# Side-chain swaps in an antibody Fv modelled against a KOW domain-containing protein

## The starting interface

The target was a KOW domain-containing protein from Bacteroidales.

Target sequence: MATAKFKTNDRVTIVSNSLQPQYKGKVGKIKKVYASFSDNDAEEREFFYRVEVDNTVLKGIACDSDLQPA

Starting Fv: VH: EVQLLESGGGVVQPGGSLRLSCAASGFTFSNYNMNWVRQAPGRGLEWVSAIDSDGDSTYYADSVKGRFTISRDNSKNTLYLQMNSLRAEDTAVYYCAKETVLTSGDSYLSFLSYWGQGTLVTVSS VL: DIVMTQSPLSLPVTPGEPASISCRSSQSLDSDDGVAQLDWYLQKPGQSPQLLIYLGYKRASGVPDRFSGSGSGTDFTLKISRVEAEDVGVYYCMQSIQKPPTFGQGTRLEIK

Nothing here was measured: the structures were computed, and every verdict on binding came from a prediction about the interface. Numbering is sequential along each chain. Antibody residues are marked VH or VL, and unmarked residues belong to the target.

CDR-H3 lay along the target strand from Lys32 to Phe37. VH Leu102 rested against Tyr34, Ser36 and Phe48, while VH Thr103 and VH Ser104 hydrogen-bonded to the strand's backbone. On one side, CDR-H1 met Phe37 through Asp39. On the other, CDR-L1 reached Lys32, Tyr34 and Arg50, and CDR-L2 covered Ser18, Leu19, Lys59 through Ile61, and Asp66.

Each mutant was made from, and compared with, the best design so far, called the reference.

## CDR-H3 and the light-chain loops

The first mutant combined VH S104Y and L109W with VL G34W and K58L, and was predicted to bind far worse. It could not be placed reliably on the target. Three large aromatics may have crowded the interface, and leucine could not reproduce the salt bridge from VL Lys58 to Asp66.

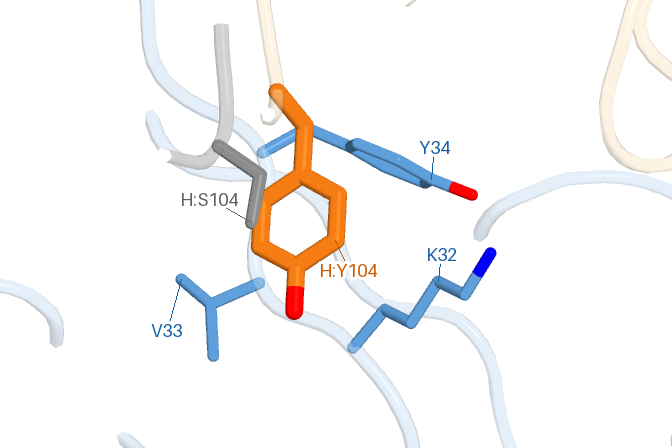
VH S104Y beside target Lys32, Val33 and Tyr34, with the old side chain gray, the new one orange and target residues blue. Dashes in these pictures mark polar contacts in a single prediction; the text goes by what most predictions agree on, which may be fewer bonds.

VH K98R and L102Y, with VL V35A and Y57W, were also predicted to be severely damaging and gave no dependable pose. Tyrosine may have fitted poorly where VH Leu102 had lain, although the other swaps disturbed contacts with Asp39, Arg50 and Leu19 too.

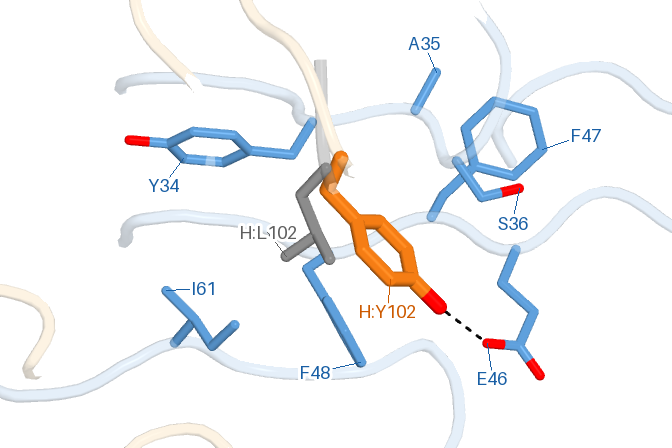
VH L102Y among target residues including Tyr34, Ser36 and Phe48.

The mutant carrying VH T100Y and VL Y57S was predicted to bind better and became the reference. VH Thr100 had made no lasting contact, whereas the longer tyrosine reached Ser36 and hydrogen-bonded to Glu46. VL Ser57 stayed against Leu19 but gave up Lys59 and Gly60, and hydrogen bonds from VH Tyr32 and VH Thr103 to the backbone of Phe37 and Ala35 lapsed. The new reach toward Glu46 plausibly outweighed these losses, though neither swap was tested alone.

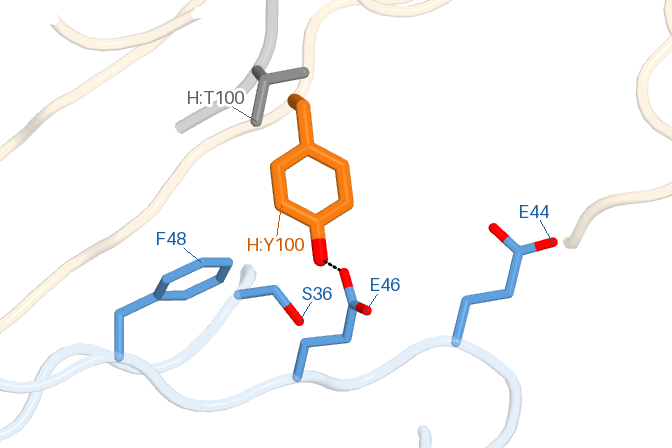
VH T100Y with target Ser36, Glu44, Glu46 and Phe48.

## The heavy chain along target Lys32 to Phe37

Swapping in VH Y32L, L102S, T103D and S104N was predicted to weaken binding greatly. No convincing complex emerged. Serine at VH 102 offered little of leucine's nonpolar surface, and the neighbouring swaps altered residues that had held the strand's backbone.

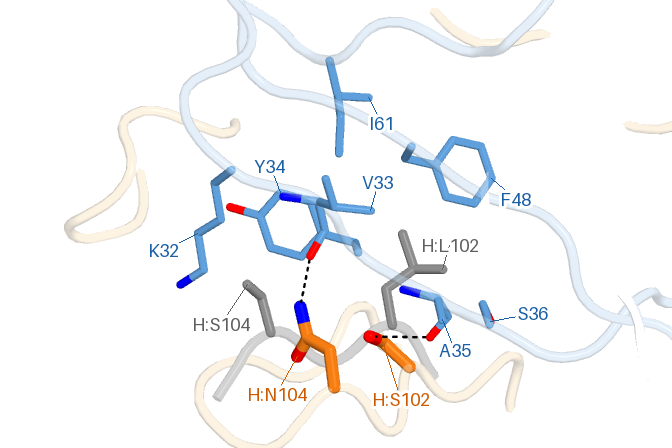
VH L102S and S104N near target Lys32 through Ser36, Phe48 and Ile61.

With VH T28Y, N31D, L102W and S104A, the Fv was again predicted to bind far worse, and its position was uncertain. Tryptophan may have been too bulky for the leucine site, while alanine lacked the hydroxyl with which VH Ser104 had bonded to the Val33 backbone.

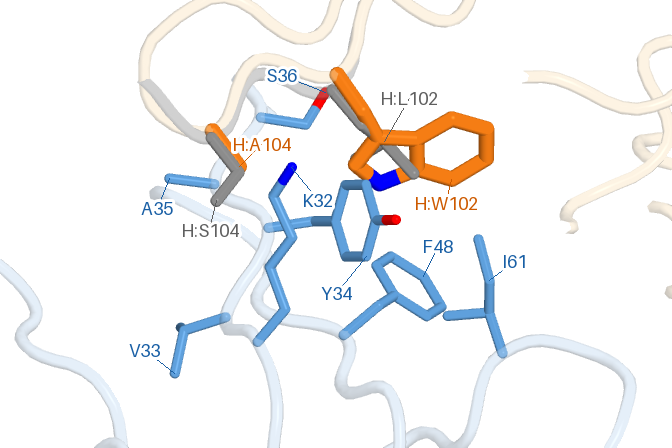
VH L102W and S104A facing target Val33, Tyr34, Ser36 and Phe48.

The pair VH K98I and S107E was predicted to bind more weakly. VH 98 had no persistent target contact before or after. VH Ser107 had hydrogen-bonded to Lys32, but glutamate only grazed that lysine, so opposite charges did not guarantee a salt bridge. Contact with Phe37 also passed from VH Asn31 to VH Val101.

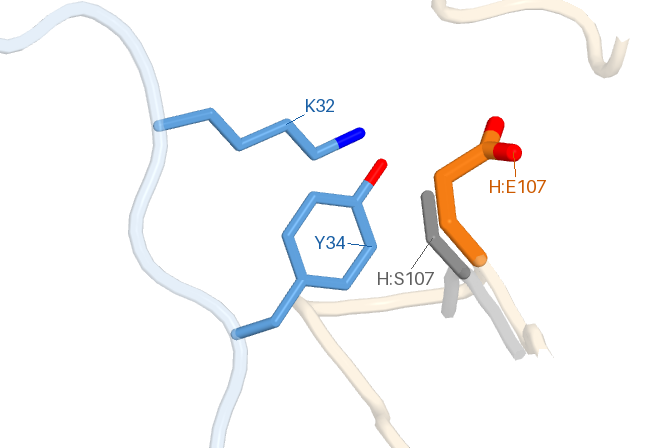
VH S107E next to target Lys32 and Tyr34.

A mutant with VH Y32L and S104Q plus VL G34Y and K58L was predicted to bind worse. VH Leu32 scarcely reached Phe37, and VH Gln104 touched Val33 without serine's backbone hydrogen bond. VH Ser107 lost its bond to Lys32 as well. VL Leu58 kept Ile61 but not the Asp66 salt bridge, and VL Tyr34 added no firm contact.

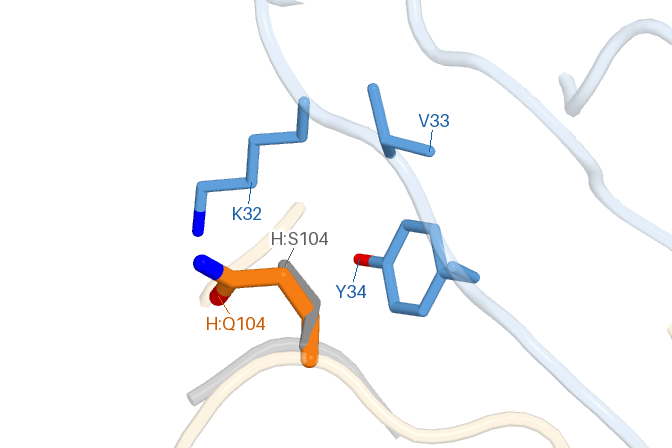
VH S104Q alongside target Lys32, Val33 and Tyr34.

VH S104P together with VL S57N was predicted to be highly damaging. Proline, which cannot donate a hydrogen bond, merely brushed Lys32 through Tyr34. VL Asn57 gained a hydrogen bond to Ser18, and the light chain added contacts with Ile61 and Ala62, so the harm more likely came from CDR-H3.

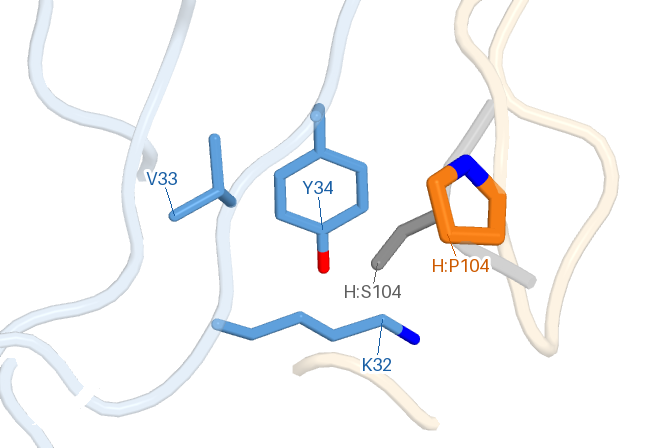
VH S104P opposite target Lys32, Val33 and Tyr34.

Weaker binding was predicted for VH Y32L with S104Y. VH Tyr104 still leaned on Lys32 and Tyr34, but the Val33 hydrogen bond disappeared, as did the bond from VH Ser107 to Lys32. VH Leu32 again fell short of Phe37, and a new contact between VH Phe27 and Asp39 apparently did not compensate.

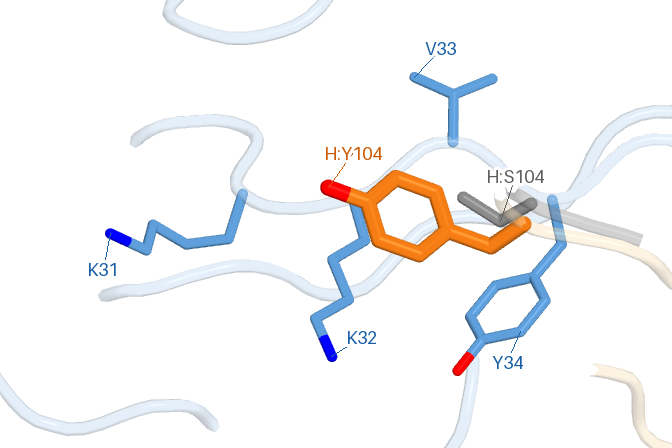
VH S104Y with target Lys31 through Tyr34.

The next mutant, VH L102D, T103S and S104P with VL K58R, was predicted to bind much more weakly and had no trustworthy pose. Aspartate put a charge at a position that had faced aromatic rings, and proline again removed a hydrogen-bond donor. The conservative VL swap could not be judged in this company.

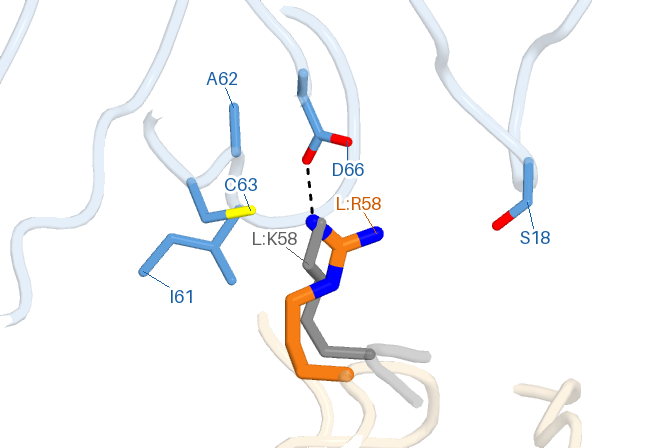
VL K58R near target Ser18, Ile61, Ala62, Cys63 and Asp66.

VH L102F and S107A were predicted to make binding far worse. Phenylalanine touched the same residues as leucine, but alanine could not hydrogen-bond to Lys32, and VL Leu55 lost Ile61. The contacts did not fully explain so large a drop, and the ring's rigid shape may have contributed.

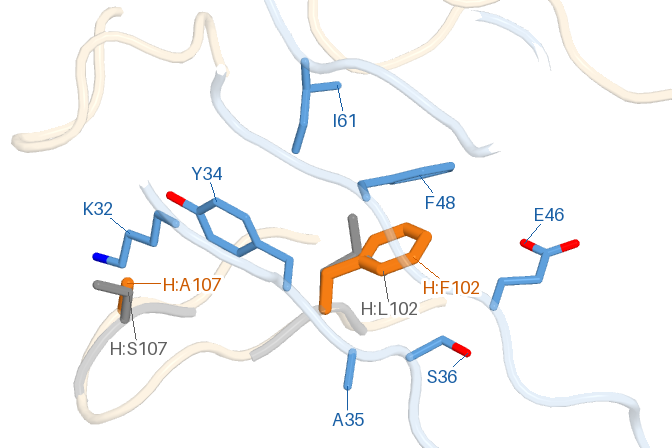
VH L102F and S107A with target residues including Lys32, Tyr34, Ser36 and Phe48.

For VH Y32S with S104L, much weaker binding was predicted. VH Ser32 no longer held Phe37, and VH Leu104 kept nonpolar contacts but not the Val33 hydrogen bond. VH Thr103 regained its bond to Ala35, yet VH Ser107 let go of Lys32. That loss had also accompanied glutamine and tyrosine at VH 104, suggesting that bulk there displaced this part of the loop.

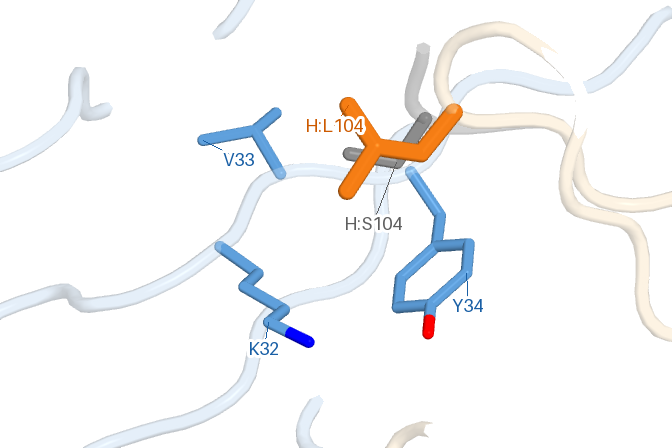
VH S104L beside target Lys32, Val33 and Tyr34.

## VH position 100 and the light-chain contacts

Combining VH Y100A with VL D33I was predicted to be very damaging. Alanine lost the contacts with Ser36 and Glu46. Isoleucine kept a backbone hydrogen bond to Arg50 but forfeited aspartate's salt bridge to Lys32 and hydrogen bond to Tyr34. Polar contacts thus vanished on both chains, despite gains at Ala35 and Gly60.

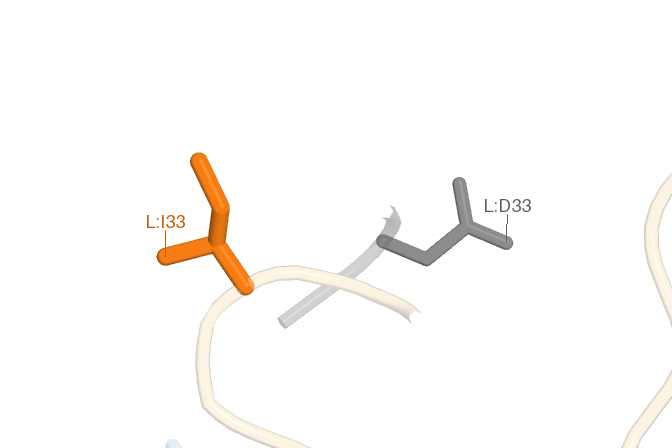
VL D33I, with the old binder laid onto the new pose and no target residue close enough to be drawn.

The mutant bearing VH Y100K and VL S31N was predicted to bind more tightly, and it replaced the reference. Lysine retained Ser36 and formed salt bridges with Asp39 and Glu46, a natural match for this acidic patch. VL Asn31 only skimmed Tyr34, making lysine the likelier contributor. Elsewhere, VL Asp33 switched its salt bridge from Lys32 to Arg50, VH Ser107 met Tyr34, and VL Leu55 left Ile61.

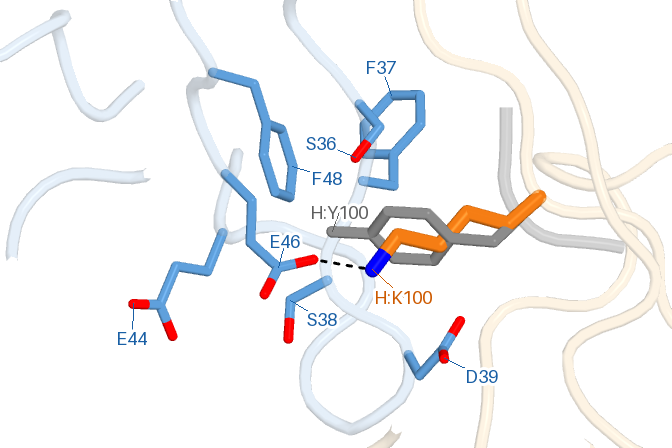
VH Y100K among target residues including Ser36, Asp39, Glu44 and Glu46.

VH K100E and S104G with VL V35R and Y54I were predicted to bind far worse, with no reliable placement. Glutamate would have faced Asp39 and Glu46, and VL Arg35 would have faced Arg50, so repulsion was a plausible cause. Glycine also removed the hydroxyl at VH 104.

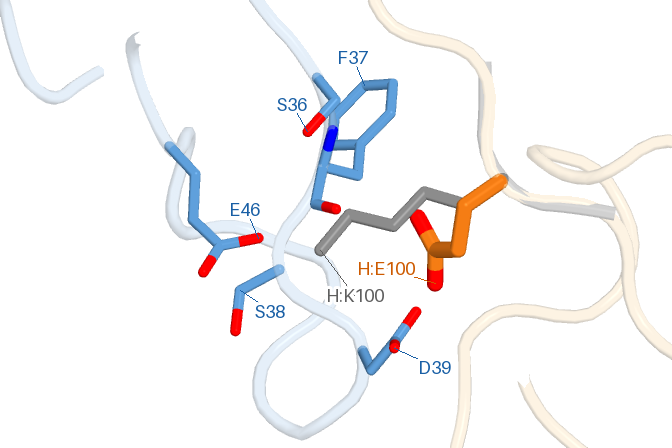
VH K100E laid onto the earlier design's pose, near target Ser36 through Asp39 and Glu46.

VH V101T with VL G34K, G56I and S57D was predicted to be advantageous, and all four were carried forward. VL Ile56 supplied a nonpolar contact with Leu19 that glycine had lacked. VL Asp57 kept Leu19 and added a hydrogen bond to Ser18, while VL Ser72 met Lys59. VH Thr101 and VL Lys34 remained marginal, suggesting that the gain lay in CDR-L2. It came although VH Lys100 lost its Asp39 salt bridge and VL Asp33 lost contacts with Lys32 and Tyr34.

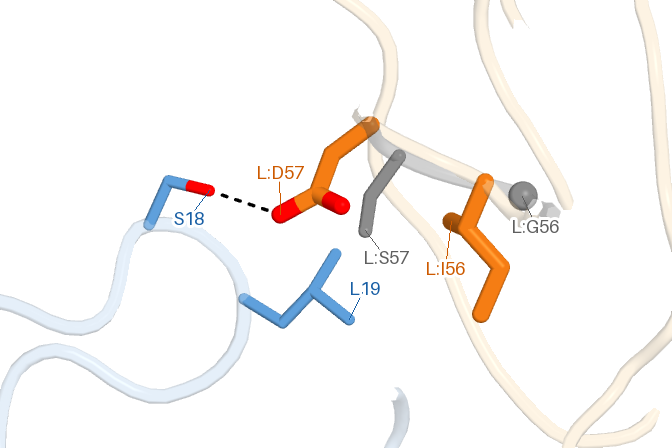
VL S57D and G56I against target Ser18 and Leu19.

## The surface around target Tyr34 and Ile61

Introducing VH L109Q and VL K58L gave a mutant predicted to bind worse. Glutamine retained Tyr34 and reached Ile61, but brought a polar group to a largely nonpolar spot. VL Leu58 could not make lysine's hydrogen bond to the Ile61 backbone, and VL Ser72 lost Lys59. New heavy-chain contacts with Ser36, Asp39 and Ala42 seemingly fell short of offsetting this.

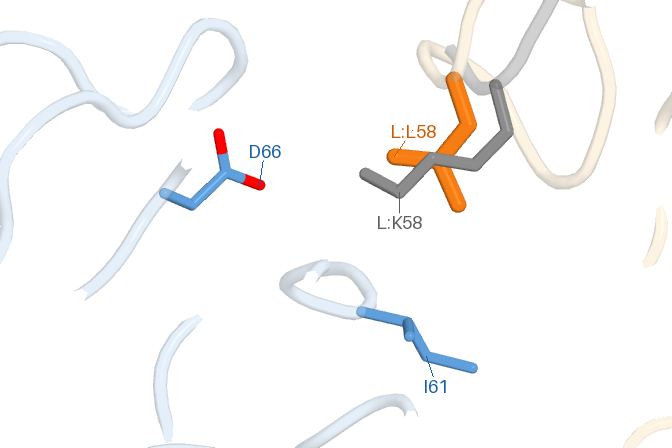
VL K58L with target Ile61 and Asp66.

VH L102M and L109W were predicted to be strongly damaging. Methionine kept Ser36 and Phe48 but lost Tyr34, while tryptophan spanned Tyr34 and Ile61. VL Ser72 left Lys59, yet VL Asp33 recovered its bonds to Lys32 and Tyr34. These changes did not account for the size of the effect.

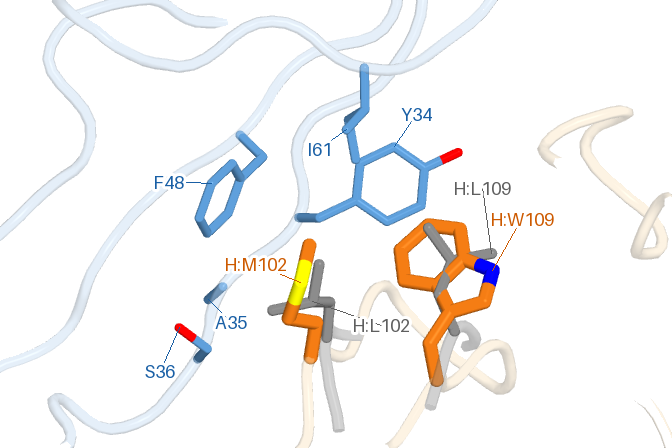
VH L102M and L109W near target Tyr34, Ala35, Ser36, Phe48 and Ile61.

## The final complex

The best design differed from the start by VH T100K and V101T and VL S31N, G34K, G56I and Y57D. It was predicted to bind far better than the starting Fv, and its interface was modelled with confidence.

Final Fv: VH: EVQLLESGGGVVQPGGSLRLSCAASGFTFSNYNMNWVRQAPGRGLEWVSAIDSDGDSTYYADSVKGRFTISRDNSKNTLYLQMNSLRAEDTAVYYCAKEKTLTSGDSYLSFLSYWGQGTLVTVSS VL: DIVMTQSPLSLPVTPGEPASISCRSSQSLDNDDKVAQLDWYLQKPGQSPQLLIYLIDKRASGVPDRFSGSGSGTDFTLKISRVEAEDVGVYYCMQSIQKPPTFGQGTRLEIK

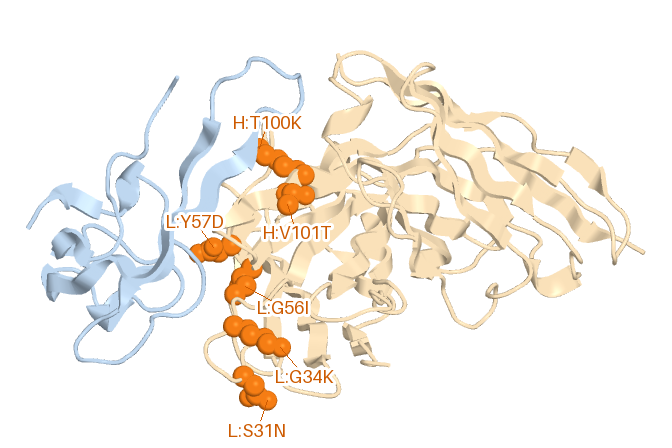
The whole final complex, with the target pale blue, the binder pale orange and side chains that differ from the start as orange spheres.

## What the target wants from a binder

Because swaps were always combined, these preferences are inferences. The predictions favored a CDR-H3 fitted closely to the strand: leucine at VH 102 against Tyr34, Ser36 and Phe48, the VH 103 backbone paired with Ala35, and small serines at VH 104 and 107 bonding to Val33 and Lys32. Tyrosine at VH 32 and leucine at VH 109 were best retained on either side.

At the edges, they favored a long hydrogen-bond donor at VH 100, preferably lysine, facing Glu46, with VH Lys98 nearby to pair with Asp39. In CDR-L2 they favored nonpolar side chains at VL 55 and 56 for Ile61 and Leu19, a compact polar residue at VL 57 for Ser18, and lysine at VL 58 for the Ile61 backbone.

The changes to avoid were replacing VH Leu102 or VH Ser104, adding bulky aromatics along the strand, trading hydrogen-bonding side chains for nonpolar ones, and pointing like charges at Asp39, Glu46 or Arg50.